The starting design is a nanobody against a DUF1828 domain-containing protein from the Bacteroidota/Chlorobiota group. It sits with CDR1 and CDR2 against a target helix and CDR3 along a neighbouring strand. All structures and binding effects described here are computed, and none has been measured.

Target sequence, possibly one domain of the protein: MKSKASWVELYRNKKGVIYQCENTHKFIVEFGGTTTFFTFQQFKDFGRVIAQINLNVMLERIERAFDVEIIYLPQNDQIYQLEVCEVYYLKDLLAGAKAFLELNSLLHELAISAFETENCSIA

Starting nanobody: QVQLVESGGGLVQPGGSLRLSCAASGSISSPNIMGWYRQAPGEQRESVASMANDGDTDYADSVKGRFTISRDNAKNTVALQMNSLKPEDTAVYYCHALLYGRRSLTDYWGQGTQVTVSS

Predicted structure:
Amino acid sequence: MKSKASWVELYRNKKGVIYQCENTHKFIVEFGGTTTFFTFQQFKDFGRVIAQINLNVMLERIERAFDVEIIYLPQNDQIYQLEVCEVYYLKDLLAGAKAFLELNSLLHELAISAFETENCSIA
Amino acid sequence: QVQLVESGGGLVQPGGSLRLSCAASGSISSPNIMGWYRQAPGEQRESVASMANDGDTDYADSVKGRFTISRDNAKNTVALQMNSLKPEDTAVYYCHALLYGRRSLTDYWGQGTQVTVSS
Repeated sequence: MKSKASWVELYRNKKGVIYQCENTHKFIVEFGGTTTFFTFQQFKDFGRVIAQINLNVMLERIERAFDVEIIYLPQNDQIYQLEVCEVYYLKDLLAGAKAFLELNSLLHELAISAFETENCSIA
Repeated sequence: QVQLVESGGGLVQPGGSLRLSCAASGSISSPNIMGWYRQAPGEQRESVASMANDGDTDYADSVKGRFTISRDNAKNTVALQMNSLKPEDTAVYYCHALLYGRRSLTDYWGQGTQVTVSS
């Protein structure tokens, strides 16, 4: 049972979901059976780094016995061991959440009230 | 071993300008992100500005329009032009680099440089 009463979903795909906590403003990434908490800056930096992982380089390594990407996050006490497919979906998950936040921020600045968005885009 | 070396801090009057510079020493790949954090006494360290190696920038709301980050990827240097300084900008400023390498997302920090804005 997750304590999700204050968690607002930002984006979801087949492999995971990203929330933002209304109370702490931290970002929660649930992916591949793990849950990782990020500050806003850590979340942005993680997304920027994951976006830069080159899937073509991973595919060139497929002939090797070690065809996973290992991503250790010492600040978050987390390690990801990801196959190419999982890296693809993690990229999508982070990009989707970023796009959602950017859209909410833009709509808020334009005072467009038709969207039922949280004010988390400002925090 | 990688070291980040800051320069350019000091004392300035309100409304003044300073330029911080930071260079990564040692044998290092181009960091994915370089930037600046600051910490005032009794406060938590906060992000001020950051730039990814593809040019993507991010600024704290409190400094937008006043501070400008720039980066030279070939030299692994980052600079922060700070204009229209306010007493609230008084802090120790830390250079930061984030590198994804050797299977780890590693933070590197400078020792900090003091910026003081007062009359």

Residues are numbered sequentially along each chain, not by an antibody scheme. The target's helical face presents Gln41, Lys44, Asp45, Arg48, Val49 and Gln52, which the binder meets with a mix of salt bridges, hydrogen bonds and packing. CDR3 covers the target's strand from Glu69 to Leu73 and pairs with the backbone of Tyr72. Each step modifies the parent, meaning the best design so far, and is compared with it.

The first step is Leu105→Phe in CDR3. The leucine packs against the target's Val49 and Leu73, and its backbone is hydrogen-bonded to that of Tyr72. Computed binding goes down sharply, and the parent stays. The variant has no reliable placement on the target, so its contacts cannot be read. Possibly the loop, as it stands, cannot seat a rigid ring between helix and strand while keeping its backbone pairing.

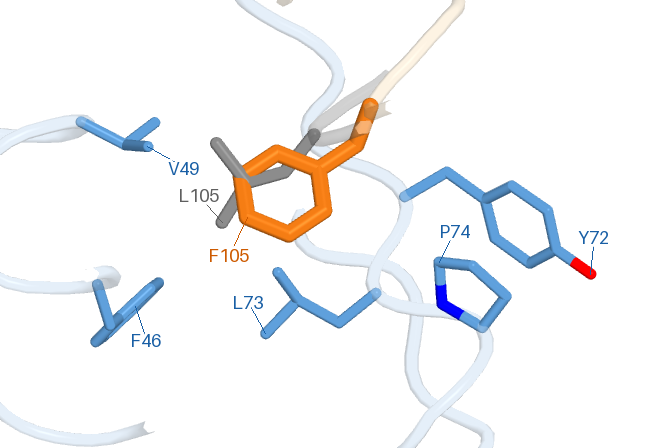
Leu105→Phe near the target's Val49, Tyr72 and Leu73, with the old side chain gray, the new one orange and target residues blue. These views use one predicted model apiece and draw its polar contacts as dashes; some don't hold up in repeat predictions, and the text doesn't count them.

Asp56→Asn and Asp58→Asn come together in CDR2. Asp56 forms a salt bridge and a backbone hydrogen bond with the target's Arg48, while Asp58 forms a salt bridge with Lys44. The pair heavily underperforms in silico and is dropped. No convincing complex emerges. Asparagine keeps roughly the shape of aspartate without the charge, so the lost attraction to the basic helix face is the likely cause, though the two positions' shares cannot be separated.

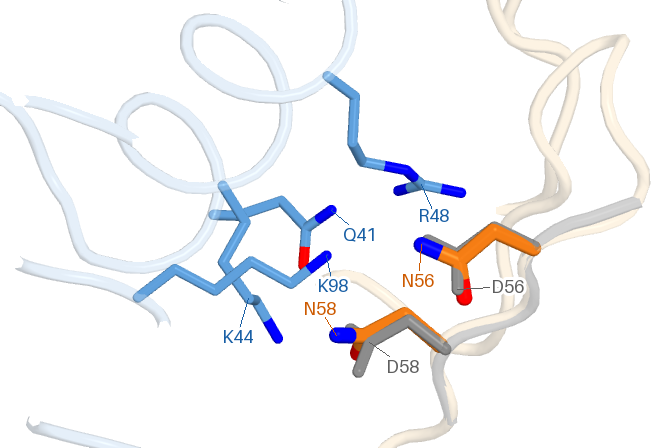
Asp56→Asn and Asp58→Asn, overlaid on the parent's pose beside the target's Lys44 and Arg48.

The next step combines Leu98→Tyr with Leu105→Phe. In the parent these CDR3 leucines lie against the target's Asp45 and its Val49 and Leu73, respectively. Predicted affinity falls steeply, and neither replacement is kept. The binding arrangement is again uncertain. Since Phe105 alone does similar damage, this says little about Tyr98, except that it offers no rescue.

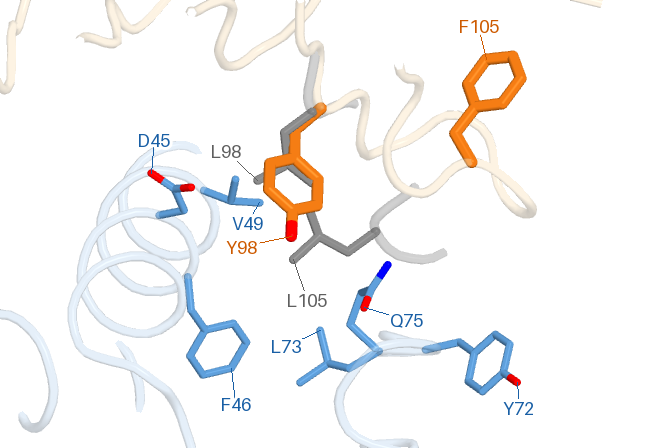
Leu98→Tyr and Leu105→Phe, superimposed on the parent's pose near the target's Asp45, Val49 and Leu73.

Leu105→Met puts a flexible, unbranched side chain where leucine touches the target's Val49 and Leu73. The modelled interface deteriorates badly, so leucine remains. With no trustworthy structure to inspect, the reason is unclear, but hydrophobic character alone appears insufficient at this position.

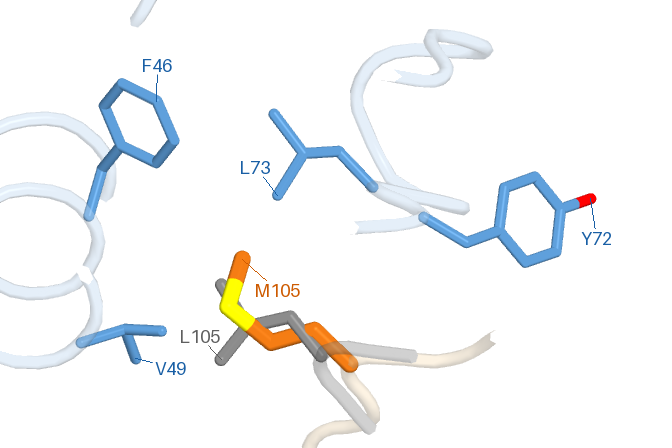
Leu105→Met with the target's Phe46, Val49, Tyr72 and Leu73.

In CDR2, Asn53→Asp alters a residue that hydrogen-bonds to the target's Gln52. This replacement is expected to hurt a great deal and is discarded. The nanobody no longer takes up a well-defined position. Aspartate cannot donate a hydrogen bond as asparagine can, and it adds negative charge to a loop already rich in aspartates. Either could contribute.

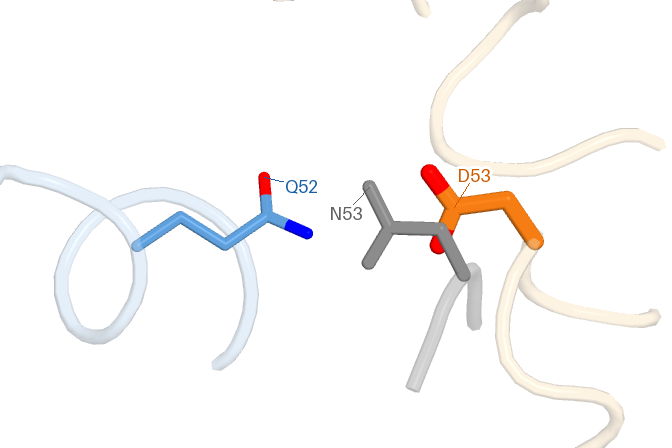
Asn53→Asp next to the target's Gln52.

Asn53→Arg is then paired with Ser104→Val. The asparagine bonds to the target's Gln52, and the CDR3 serine rests on Tyr72. Computed binding goes up, and this variant becomes the parent. Arg53 keeps a hydrogen bond to Gln52, while Val104 touches the target's Pro74 as well as Tyr72. The binder's Asn32 also gains packing and a backbone hydrogen bond with Gln52. Valine favors an extended backbone and offers a nonpolar surface to the two rings, and arginine preserves a hydrogen-bond donor. Both are plausible benefits, but neither is tested alone.

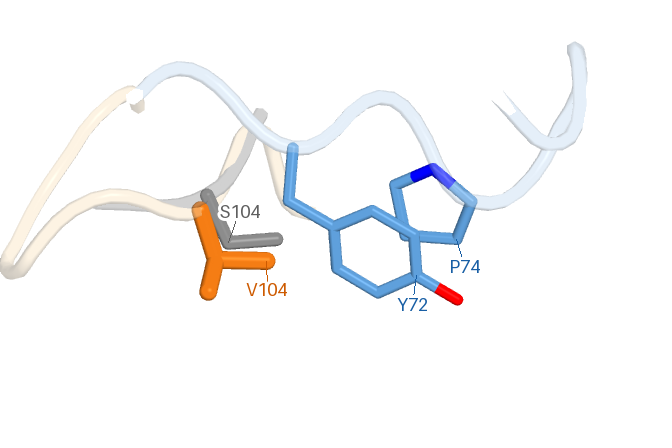
Ser104→Val beside the target's Tyr72 and Pro74.

Tyr100→Trp enlarges an aromatic residue in CDR3. The tyrosine packs on the target's Val49, Ile53, Glu69 and Ile71, with hydrogen bonds to Glu69 and the backbone of Ile70. Predicted affinity rises, and Trp100 is carried forward. The tryptophan retains those packing partners, adds packing on Ile70 and still bonds to its backbone, although the hydrogen bond to Glu69 disappears. Broader coverage of this largely hydrophobic patch probably outweighs the lost polar contact.

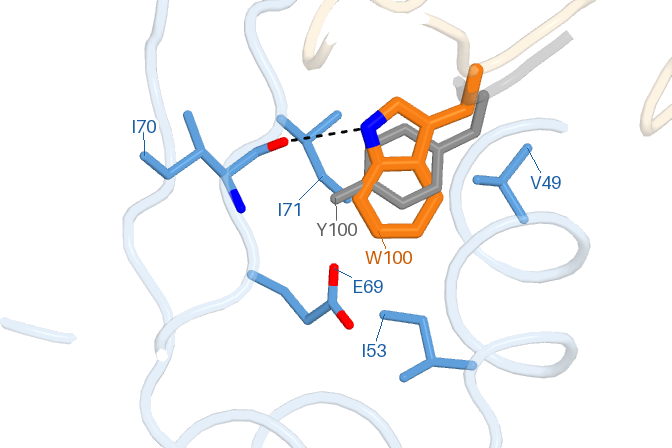
Tyr100→Trp among the target's Val49, Ile53, Glu69, Ile70 and Ile71.

Leu105→Phe returns, now on the parent carrying Arg53, Trp100 and Val104. Here the leucine contacts the target's Val49, Ile71 and Leu73 and pairs with the Tyr72 backbone. The variant underperforms in silico, leaving the parent in place. Phenylalanine keeps these contacts and reaches the target's Phe46, and the binder's Ile33 picks up Val49. However, Trp100 loses both its packing and its hydrogen bond with Ile70. The ring seems to fit locally at the expense of another part of the loop.

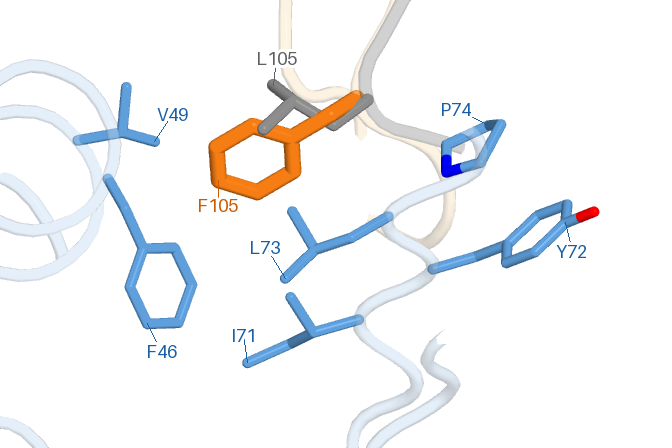
Leu105→Phe with the target's Phe46, Val49, Ile71, Tyr72 and Leu73.

Asp56→Glu lengthens the acidic residue that holds the target's Arg48 through a salt bridge and a backbone hydrogen bond. Computed binding is essentially unchanged, and the parent keeps Asp56. Glutamate maintains both interactions and adds a salt bridge to the target's Lys98. The extra ion pair brings no evident gain, perhaps because solvent exposure and the cost of ordering a longer side chain offset it.

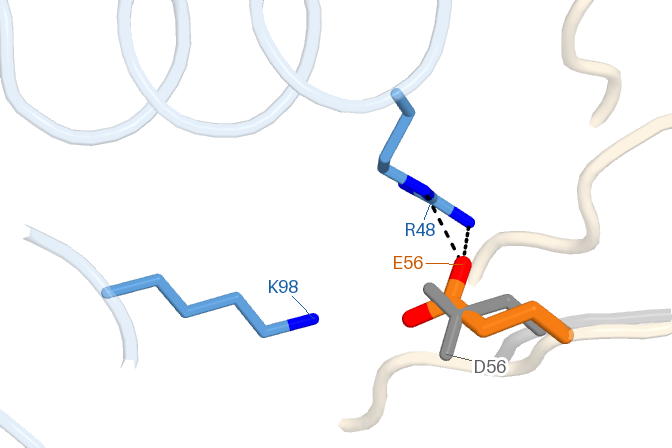
Asp56→Glu with the target's Arg48 and Lys98.

The following step joins Ser50→Asp to Asp56→Glu. Both CDR2 residues engage the target's Arg48, the serine by a hydrogen bond and the aspartate by its salt bridge and backbone bond. The modelled interface deteriorates severely, and the pair is set aside. No dependable pose is found. Because Glu56 alone is neutral, suspicion falls on Asp50 or on the combination. Another carboxylate may crowd the space around Arg48 or be repelled by the target's nearby Asp45.

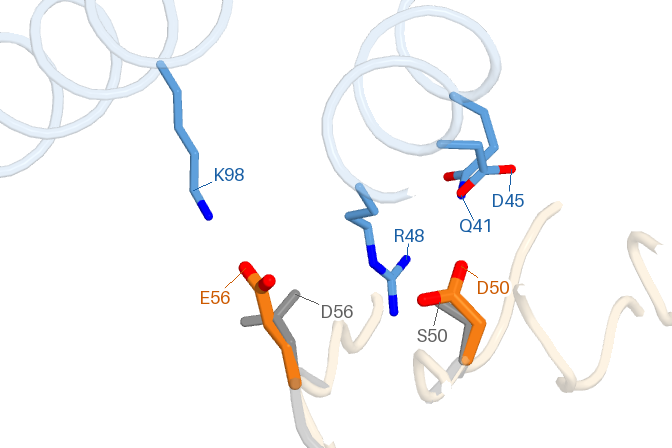
Ser50→Asp and Asp56→Glu, overlaid on the parent's pose near the target's Asp45, Arg48 and Lys98.

Ile33→Leu and Arg103→Leu affect separate loops. Ile33 in CDR1 packs on the target's Asp45 and Arg48, while Arg103 in CDR3 lies on Ile70 and pairs with the Tyr72 backbone. Together they are expected to hurt considerably, so the parent stands. The nanobody shifts on the target, and neither leucine makes a consistent contact. Altered branching at position 33 could spoil the fit against the helix, or the new side chain at 103 could disturb CDR3, but this step cannot tell which.

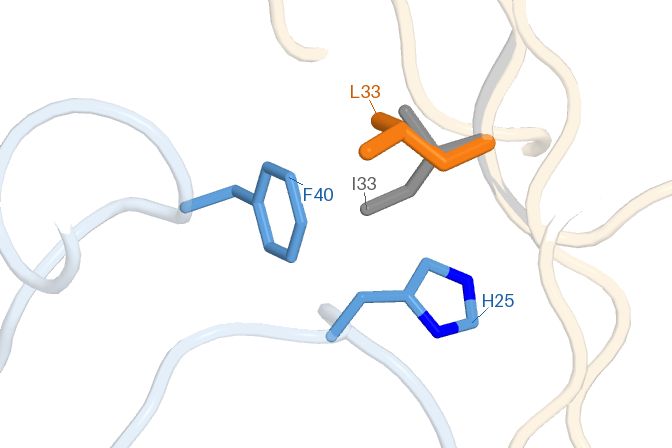
Ile33→Leu, with the parent superimposed on the variant's pose and the target's His25 and Phe40 drawn.

Val104→Pro changes the CDR3 residue that packs against the target's Tyr72 and Pro74. Predicted affinity falls a long way, and valine is retained. The variant's placement is too uncertain to interpret. Position 104 lies between the binder residues that pair with the Tyr72 backbone, and proline's constrained ring probably distorts this strand-like stretch.

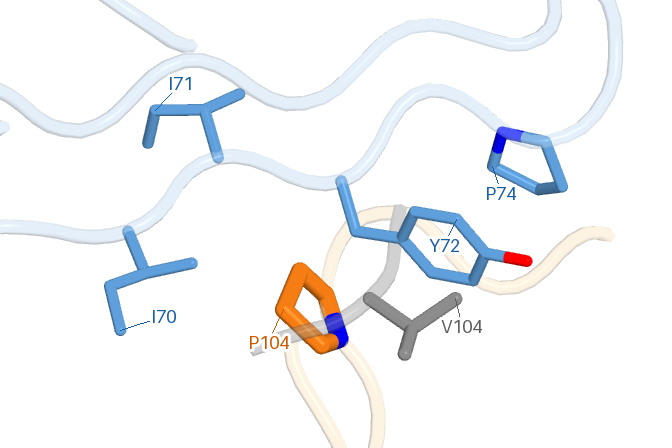
Val104→Pro alongside the target's Ile70, Ile71, Tyr72 and Pro74.

Arg53→Ile is tried with Leu105→Trp. In the current parent, Arg53 only grazes the target's Gln52, whereas Leu105 packs on Val49, Ile71 and Leu73 and bonds to the Tyr72 backbone. Computed binding goes down drastically, and both replacements are dropped. The prediction gives no credible complex. Tryptophan may be too bulky for a site where phenylalanine already seems to strain the loop, although removing the polar group at position 53 could also matter.

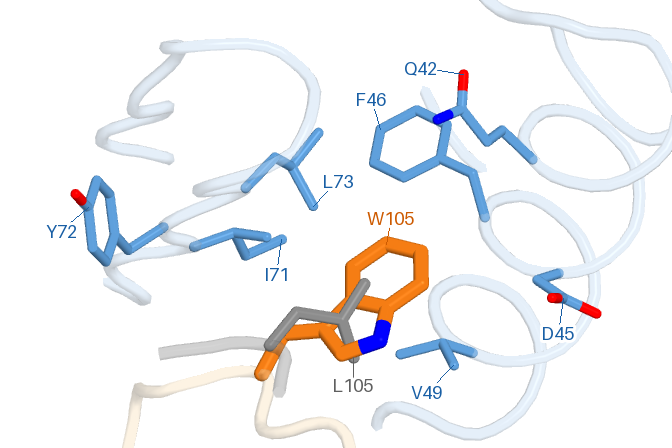
Leu105→Trp near the target's Phe46, Val49, Ile71, Tyr72 and Leu73.

Arg103→Gly accompanies Leu105→Phe in the next step. The arginine packs on the target's Ile70, the leucine on Val49, Ile71 and Leu73, and both pair with the Tyr72 backbone. This variant outperforms the parent in silico and takes its place. Gly103 gives up the Ile70 packing, but both backbone bonds survive. Phe105 adds the target's Phe46 to its partners, and the binder's Ile33 gains Val49. This time Trp100 keeps its hydrogen bond to Ile70. As Phe105 alone lowers computed binding on the same parent, glycine makes the difference, plausibly by giving the loop freedom to seat both aromatic rings. Whether it would help without Phe105 is untested.

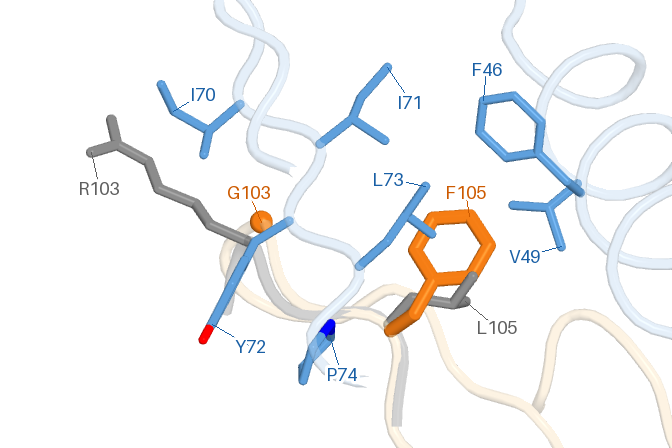
Arg103→Gly and Leu105→Phe with the target's Phe46, Val49, Ile70, Ile71, Tyr72 and Leu73.

Asp56→Ser puts a small, neutral residue in place of the aspartate that makes a salt bridge and backbone hydrogen bond with the target's Arg48. The modelled interface deteriorates markedly, and Asp56 stays. No clear binding mode remains. With glutamate tolerated and the earlier asparagine pair disfavored, the simplest reading is that this position needs a negative charge.

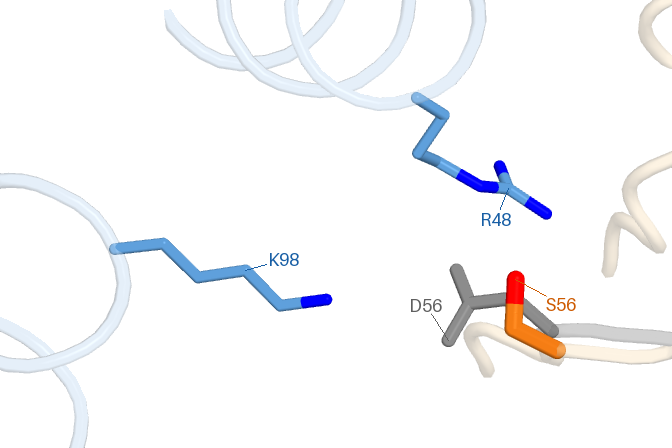
Asp56→Ser, superimposed on the parent's pose beside the target's Arg48 and Lys98.

The best design overall carries Asn53→Arg, Tyr100→Trp, Arg103→Gly, Ser104→Val and Leu105→Phe. Its predicted binding is far better than that of the starting design, and its interface is modelled with confidence.

Final nanobody: QVQLVESGGGLVQPGGSLRLSCAASGSISSPNIMGWYRQAPGEQRESVASMARDGDTDYADSVKGRFTISRDNAKNTVALQMNSLKPEDTAVYYCHALLWGRGVFTDYWGQGTQVTVSS

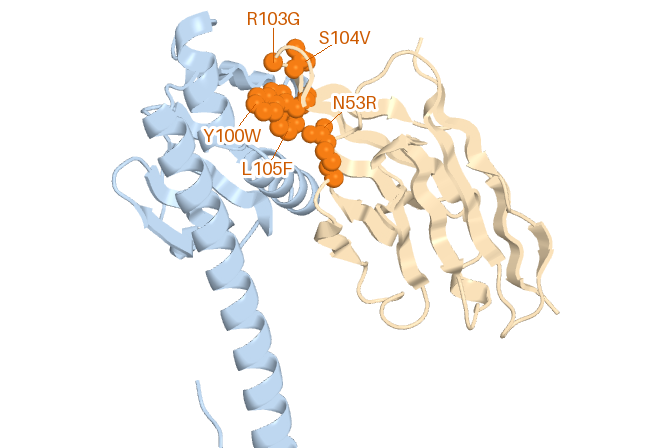
The whole final complex, with the target pale blue, the binder pale orange and side chains that differ from the start as orange spheres.

Against this target, the predictions favor a binder that covers the hydrophobic surface between helix and strand while pairing with the Tyr72 backbone. In CDR3, that means tryptophan at 100 against the target's Val49, Ile53 and Ile71, and valine at 104 against Tyr72 and Pro74. Phenylalanine at 105 reaches the target's Phe46, but is favored only alongside glycine at 103. With arginine at 103, leucine is the best residue tried at 105.

On the helix, the predictions favor an acidic residue at binder position 56 facing Arg48, with Asp58 retained opposite Lys44, Ser50 bonding to Arg48 and Ile33 packed close by. Arg53 is carried along but makes no steady contact in the final model, so its value is uncertain. They argue against removing the charge at 56, adding aspartate at 50 or 53, and putting proline at 104. Methionine at 105 is also disfavored, as is the variant with tryptophan there.